# Side-chain replacements in a minibinder for a bacterial Hsp90 activator homologue

The target was the bacterial Activator of Hsp90 ATPase homologue 1/2-like C-terminal domain-containing protein.

Target sequence: MRSTINKTIVLPAKADQLFRMYLDADVHAAFTGAPARVSDVAGAPFEAFGGLLKGTMLSVIKPRLIVQSWRSVNFADDAPDSTLILSFSDEDGEGRIDLVHVDVPENDYQGVTGGWDSRYFEPWLSYLQNN

Starting binder sequence: SASDKALELFDRLEKIDSDRKSLVRTANLLMRQISKAMAKGEFGKNFKGQVMVLEIVVDQLEEEMK

Folding the sequences together gives this model.
């Protein structure tokens, strides 16, 4: 059983800033608090949290859309990667992120759903409020 | 040189093909998710977000067809 996670969040920065922050490896690592490897090059590897998350960048359309494959260490070795879709848009001077995370395996669904809030959006907000 | 230009064109074509394939796959994934939500009568914030993302993908594909 594989399911889709949907999230919408508004953060206190313009959409293009949020887009750049996600794709800048040093900034990504700073706001998540863990090592990251990420770029705007389709086909390039993606890693976060020191390798606990891995994938490949699939489409990067500046400044609006990121599509990547995505897996965690909790995915079975023979399970296919999930697909992460991130959309960035401006909303009243702030940045809106729409997250559609497709094909998340059952055994990791709750952890990944909560992790988007606790490991990404909450730390991202904290970083923006302190920088 | 002509050979340098050929290699550049090969790289450009490969990138165009790869980008197009990725966007079409993304559109298909979004269409499936949107269809599931419509079947369940779920038309809230998540549905609207998925439709907005699909529009971005379709717009990009149409731009590339011009």
């Amino acid at each position: 059983m594989r399911s889709t996670i949907n999230k919408t969040i508004v953060l206190p920065a313009k959409a293009d800033q949020l887009f750049r922050m996600y794709l800048d490896a040093d900034v990504h690592a700073a706001f998540t608090g863990a090592p990251a490897r990420v770029s705007d090059v389709a086909g390039a590897p993606f890693e976060a949290f020191g390798g606990l998350l891995k994938g490949t960048m699939l489409s990067v359309i500046k400044p609006r859309l990121i599509v990547q494959s995505w897996r965690s260490v909790n995915f079975a070795d023979d399970a296919p990667d999930s697909t992460l879709i991130l959309s960035f848009s401006d909303e009243d001077g702030e940045g809106r992120i729409d997250l559609v995370h497709v094909d998340v395996p059952e055994n990791d669904y709750q952890g990944v759903t909560g992790g988007w809030d606790s490991r990404y959006f909450e730390p991202w907000l904290s970083y923006l409020q302190n920088n | 040189s002509a050979s340098d230009k050929a290699l550049e064109l090969f790289d450009r074509l490969e990138k165009i093909d790869s980008d197009r394939k990725s966007l079409v796959r993304t559109a298909n994934l979004l269409m499936r998710q949107i269809s599931k939500a419509m079947a369940k009568g779920e038309f809230g914030k998540n549905f609207k977000g998925q439709v907005m993302v699909l529009e971005i993908v379709v717009d990009q594909l149409e731009e590339e067809m011009k």

All structures and binding effects described here were predicted by computation, not measured at the bench.

## Helix 2 near target S59 and T83

The starting binder served as the first parent sequence, the best design so far against which a mutant was judged. The replacement R25L changed a helix 2 arginine that only grazed target T83. Predicted affinity fell. The mutant could not be placed reliably on the target, and so marginal an original contact did not explain the loss.

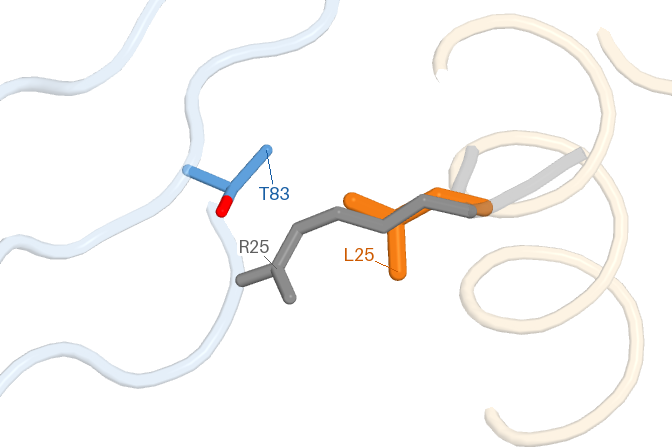
R25L near target T83, with the old side chain in gray, the new one in orange and the target residue in blue. Only one of the repeated predictions is pictured each time, with dashes for its possible hydrogen bonds; the text counts only contacts that most of the models share.

S22L replaced a serine that hydrogen-bonded to target S59 and to the backbone of target L58. The calculation disfavored it and gave no dependable binding geometry. Leucine has no hydroxyl for those bonds and may have been too bulky so close to the target strand.

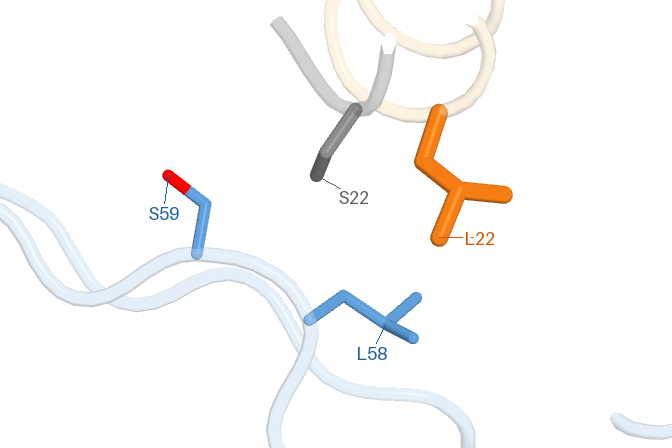
S22L beside target L58 and S59.

The next mutant paired S22L with L23P, which replaced a leucine in light contact with target S59, I61 and L65. Predicted binding was much weaker, and the modelled complex was uncertain. Proline lacks the backbone NH that helical hydrogen bonding uses, so it probably added a distortion of helix 2 to the cost of S22L.

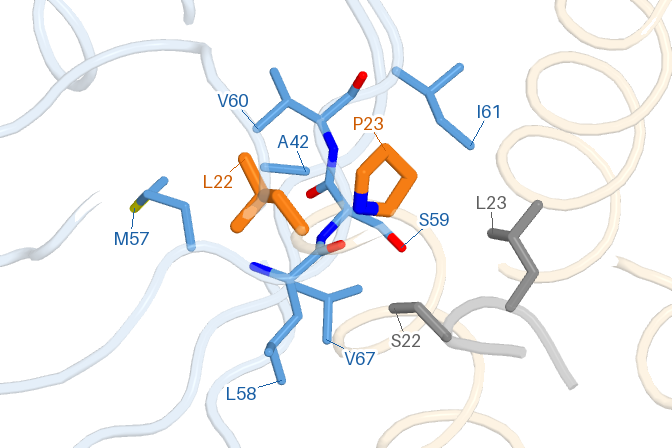
S22L and L23P laid onto the parent's pose, near target L58, S59, I61 and V67.

## Both helices against target R64, I85 and T8

On helix 3, I56K replaced an isoleucine resting against target R64. This was predicted to be strongly deleterious. No trustworthy pose emerged, but a lysine here would plausibly exchange nonpolar contact with the arginine for repulsion between positive charges.

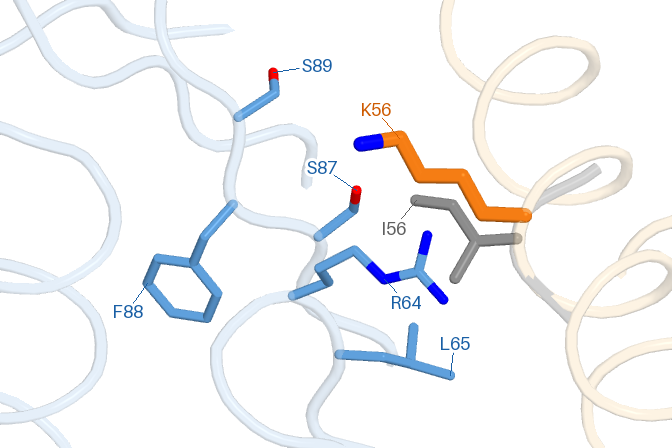
I56K laid onto the parent's pose, near target R64, L65 and S87.

L23R and L30F were made together, altering the lightly engaged binder L23 and a leucine that lay against target I85 and V100. Predicted affinity dropped sharply, leaving no reliable model of the contacts. The phenyl ring may have crowded the hydrophobic patch, or the arginine may have suited target I61 and L65 poorly; the effects could not be separated.

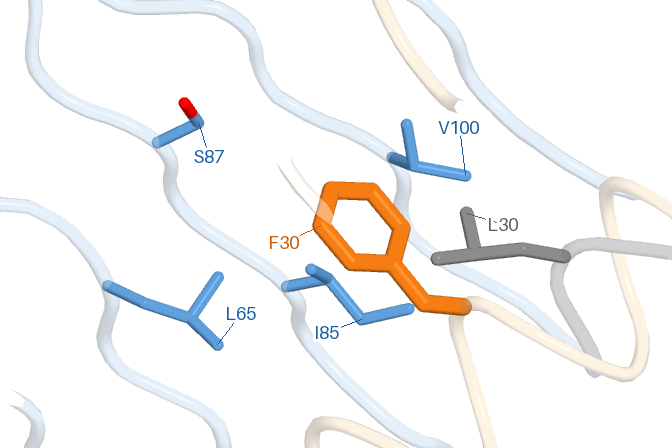
L30F laid onto the parent's pose, among target L65, I85, S87 and V100.

Another mutant combined L23H, beside target S59, I61 and L65, with K45L, at a helix 3 lysine that leaned on target T8. The pair was disfavored by the calculation. Its placement was doubtful, and although a polar histidine may have fitted poorly beside nonpolar target residues, either replacement could have been responsible.

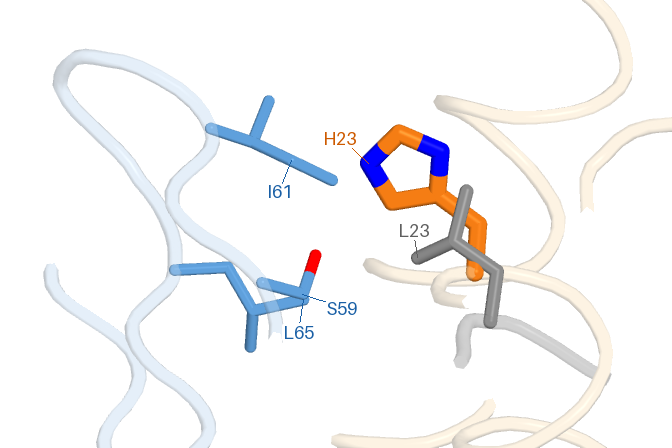
L23H near target S59, I61 and L65.

## Helix 2 at target S59 and T4

S22G removed the serine that bonded to target L58 and S59, while Q33E changed a glutamine that hydrogen-bonded to target T4 and lay against T4 and V102. Predicted binding became much stronger, and this mutant became the parent sequence. Binder G22 only brushed target S59, binder E33 kept the T4 hydrogen bond and V102 contact, and binder V57 gained contact with target L65. Removing the serine side chain may have let the helices settle closer, although this mutant alone could not divide the credit.

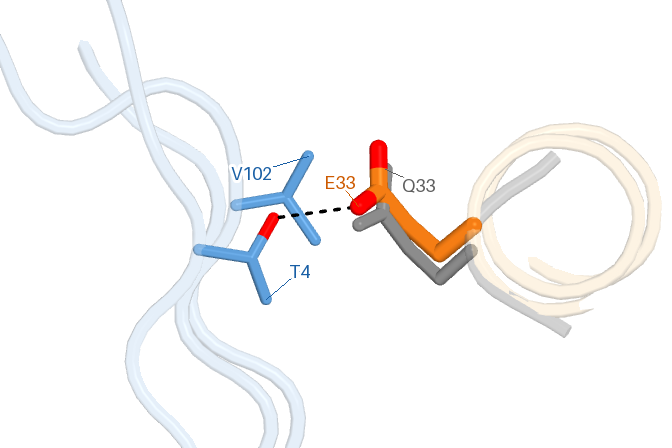
Q33E beside target T4 and V102.

## Helix 3 along target I61, N6 and R96

Q60H replaced a glutamine that sat against target I61. The calculation strongly disfavored it. Histidine still reached I61, but binder Q50 lost its contact with target V100, suggesting that the rigid ring shifted helix 3 at a cost farther along the interface.

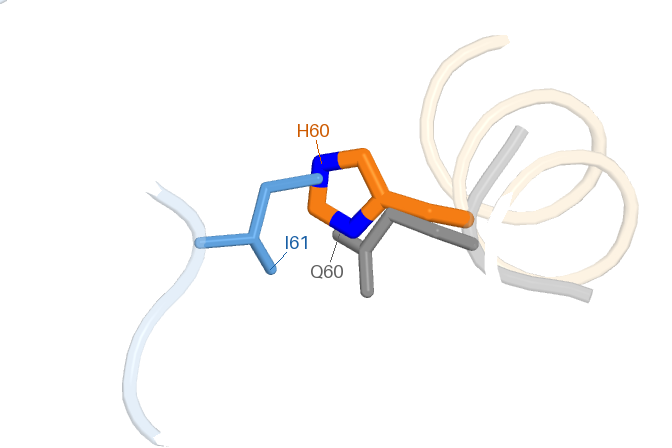
Q60H beside target I61.

R25L, near target T83, was next combined with N46H, at an asparagine lying against target N6. Predicted affinity fell steeply. Binder L25 skimmed target L58 and binder H46 still met N6, but binder L30, K45 and M52 lost their respective contacts with target V100, T8 and R96. Both helices appeared to have been unsettled, and since R25L had been disfavored alone in the earlier parent, the histidine could not take all the blame.

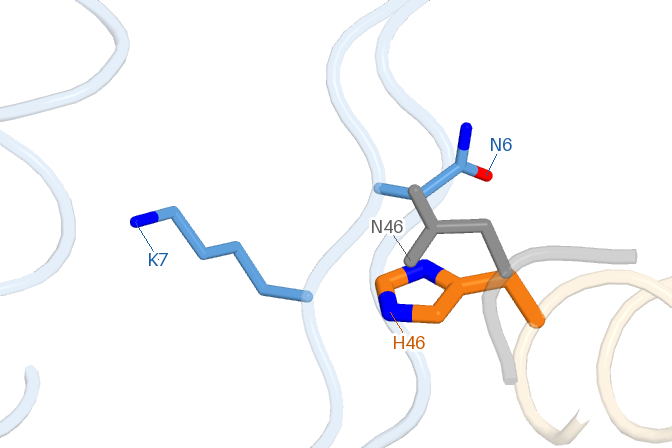
N46H near target N6 and K7.

N46F changed the same asparagine, the neighbor of target N6, on its own. It was predicted to be highly deleterious. Phenylalanine contacted target N6 and K7, while binder K45 parted from target T8. The large ring may have propped this part of helix 3 away from the strand.

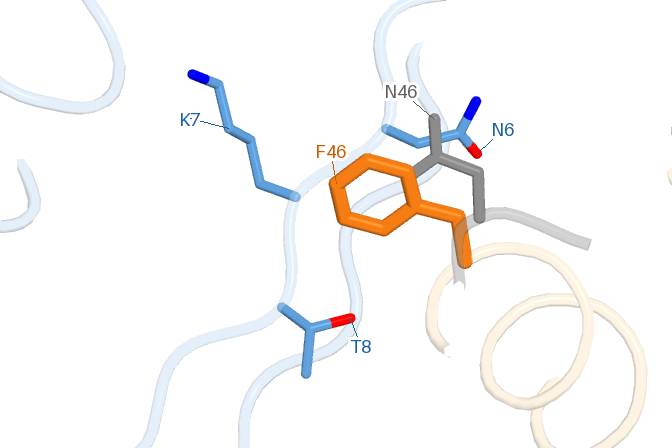
N46F with target N6, K7 and T8.

M52D put an aspartate in place of a methionine that rested on target R96. The predicted effect was about neutral, and the parent sequence was retained. Aspartate formed a salt bridge with R96, which perhaps only repaid the lost methionine contact and the cost of drawing charged groups away from water.

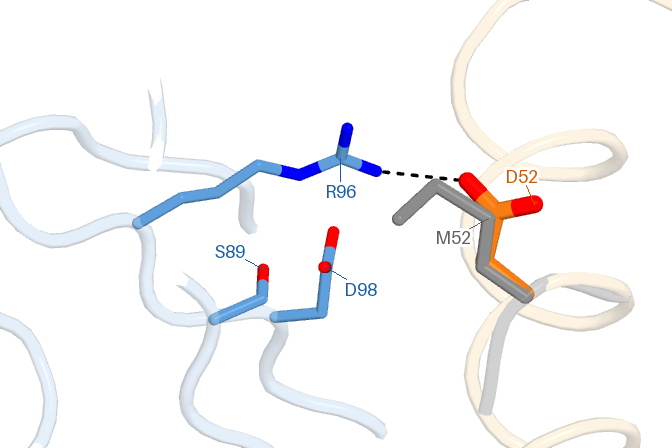
M52D near target S89, R96 and D98.

With N46M, the asparagine against target N6 became a longer, flexible methionine. Predicted binding was far weaker. The N6 contact survived, but binder T26 separated from target V67, and binder Q50 from target V100. Extra size seemed to disturb the fit here even without a rigid ring.

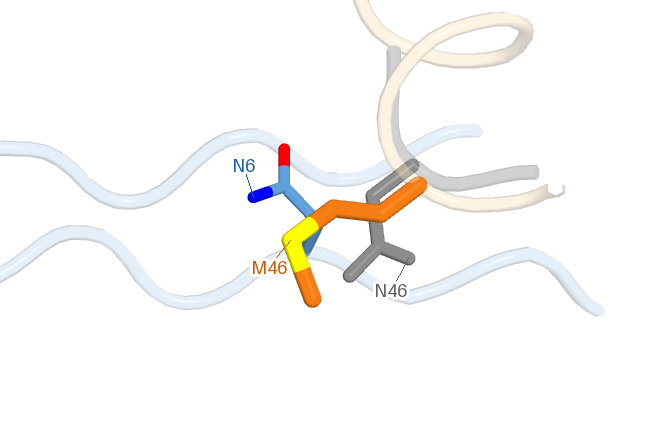
N46M beside target N6.

R25K and N46G together changed the arginine that grazed target T83 and the asparagine against target N6. Predicted affinity was essentially unchanged, and neither replacement was carried forward. Binder K25 had no persistent target contact, binder G46 scarcely reached N6, and binder E33 came near the like charge of target D103. Unless the replacements offset each other, position 46 tolerated shrinking much better than growing.

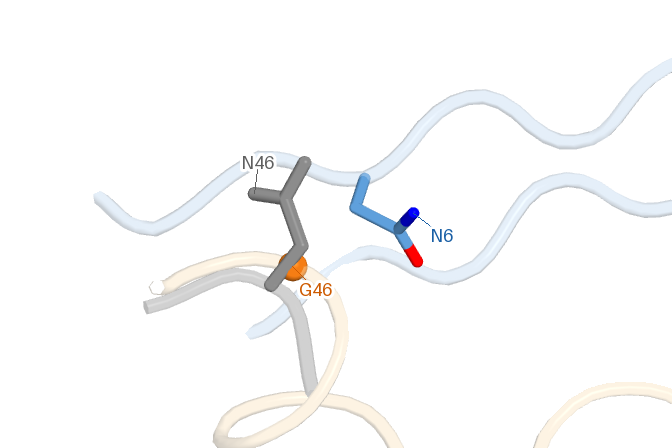
N46G beside target N6.

## Helix 2 over target T83 and L58

L29P replaced a helix 2 leucine in contact with target T83. A large fall in predicted affinity followed. Proline touched target V102 instead, and binder L30, K45 and M52 came away from target V100, T8 and R96. Losses on both helices were consistent with proline distorting the backbone that positioned them.

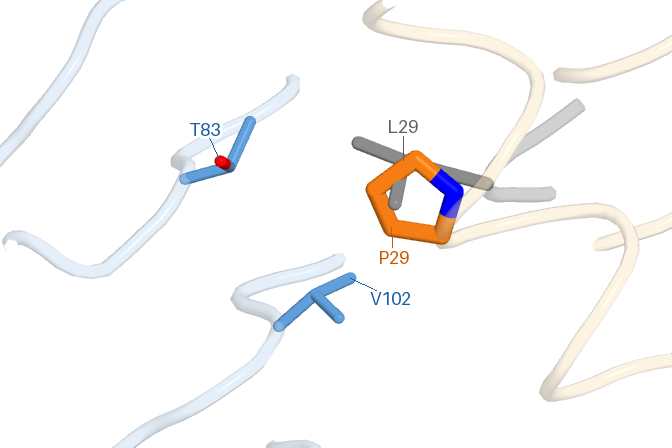
L29P near target T83 and V102.

G22A added a methyl group to the glycine that brushed target S59. It was strongly disfavored by the calculation. Alanine made only faint contact with target L58 and S59, so the contacts alone did not account for the size of the effect. Read with the serine and leucine results, it suggested that there was little room for any side chain, and that glycine had contributed to the gain from S22G with Q33E.

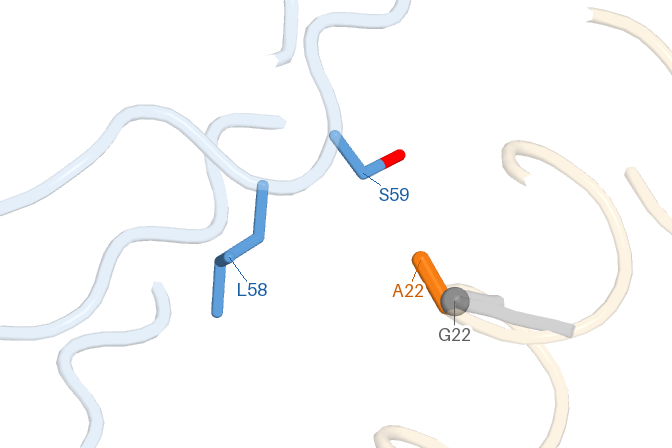
G22A beside target L58 and S59.

## The target sheet around I85, D98 and V67

On helix 3, V53I lengthened a valine that lay against target S87. Predicted affinity rose, and the replacement joined the parent sequence. Isoleucine kept S87 and also reached target I85, although binder T26, Q50 and M52 lost contact with target V67, V100 and R96, respectively. The added carbon probably filled nonpolar space well enough to outweigh those losses.

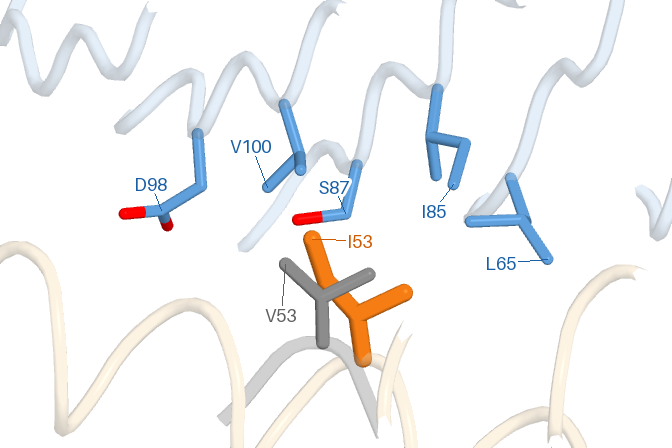
V53I among target L65, I85, S87, D98 and V100.

One helical turn away, G49I replaced a glycine at the fringe of target R96 and D98. It was predicted to be beneficial and was carried into the parent sequence. Isoleucine lay against target D98; binder T26 regained target V67, binder R32 formed a salt bridge with target D103, and binder E33 shifted its packing from target T4 to V102. Binder R25 lost a hydrogen bond to target T83, and binder L30 lost contact with target V100. The new side chain likely filled a gap and reseated the helices, so the glycines at binder positions 22 and 49 seemed to have had very different surroundings.

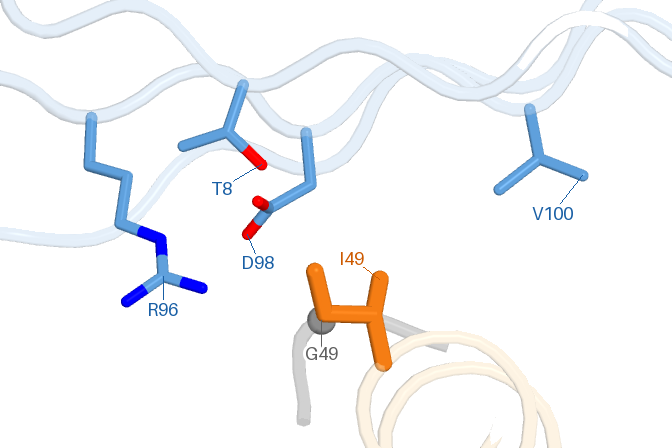
G49I among target T8, R96, D98 and V100.

T26F and L29H placed rings on helix 2 where threonine had contacted target V67 and I85, and leucine target T83 and V102. Predicted binding weakened greatly. With no credible pose, the cause remained uncertain, but either ring might have overfilled this closely fitted surface.

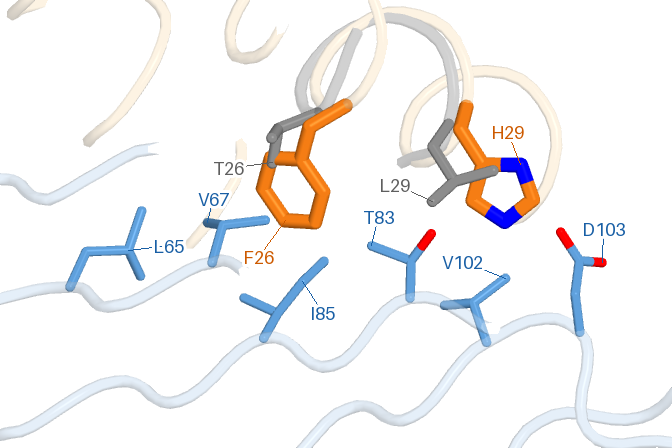
T26F and L29H laid onto the parent's pose, near target V67, T83, I85 and V102.

## The whole interface

The best design overall carried S22G, Q33E, G49I and V53I. Its interface was modelled with confidence, and its predicted binding was much stronger than that of the starting binder.

Final binder sequence: SASDKALELFDRLEKIDSDRKGLVRTANLLMREISKAMAKGEFGKNFKIQVMILEIVVDQLEEEMK

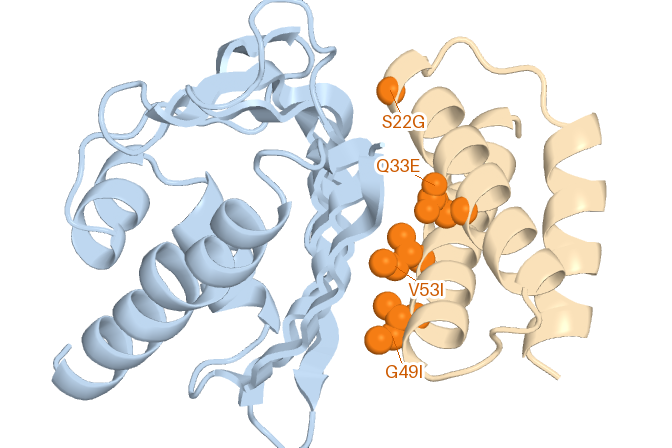
The final complex, with the target in pale blue, the binder in pale orange and the side chains that differ from the start as orange spheres.

The predictions favored a binder that laid two helices across the target's strands with small to medium, largely nonpolar side chains. On helix 2, L23 met target S59 and I61, with a backbone hydrogen bond to S59; T26 covered target V67 and I85; L29 met target T83 and V102; and L30 met target I85. On helix 3, isoleucine was favored at position 49 against target D98, at 53 against target L65, I85 and S87, and at 56 against target R64.

Polar residues completed the modelled interface. Binder E33 and Q50 hydrogen-bonded to target T4 and N6, respectively, binder R32 paired with target D103, and binder Q60 rested on target I61. A new salt bridge did not guarantee a predicted gain, as M52D showed.

The calculations also favored glycine at binder position 22 and nothing larger than asparagine at 46. They disfavored leucine at 25, lysine at 56, histidine at 60 and proline within helix 2, along with mutants carrying rings at 23, 26, 29 or 30, although those rings were only tested alongside other replacements. Added bulk raised predicted affinity at 49 and 53, where there appeared to be space to fill.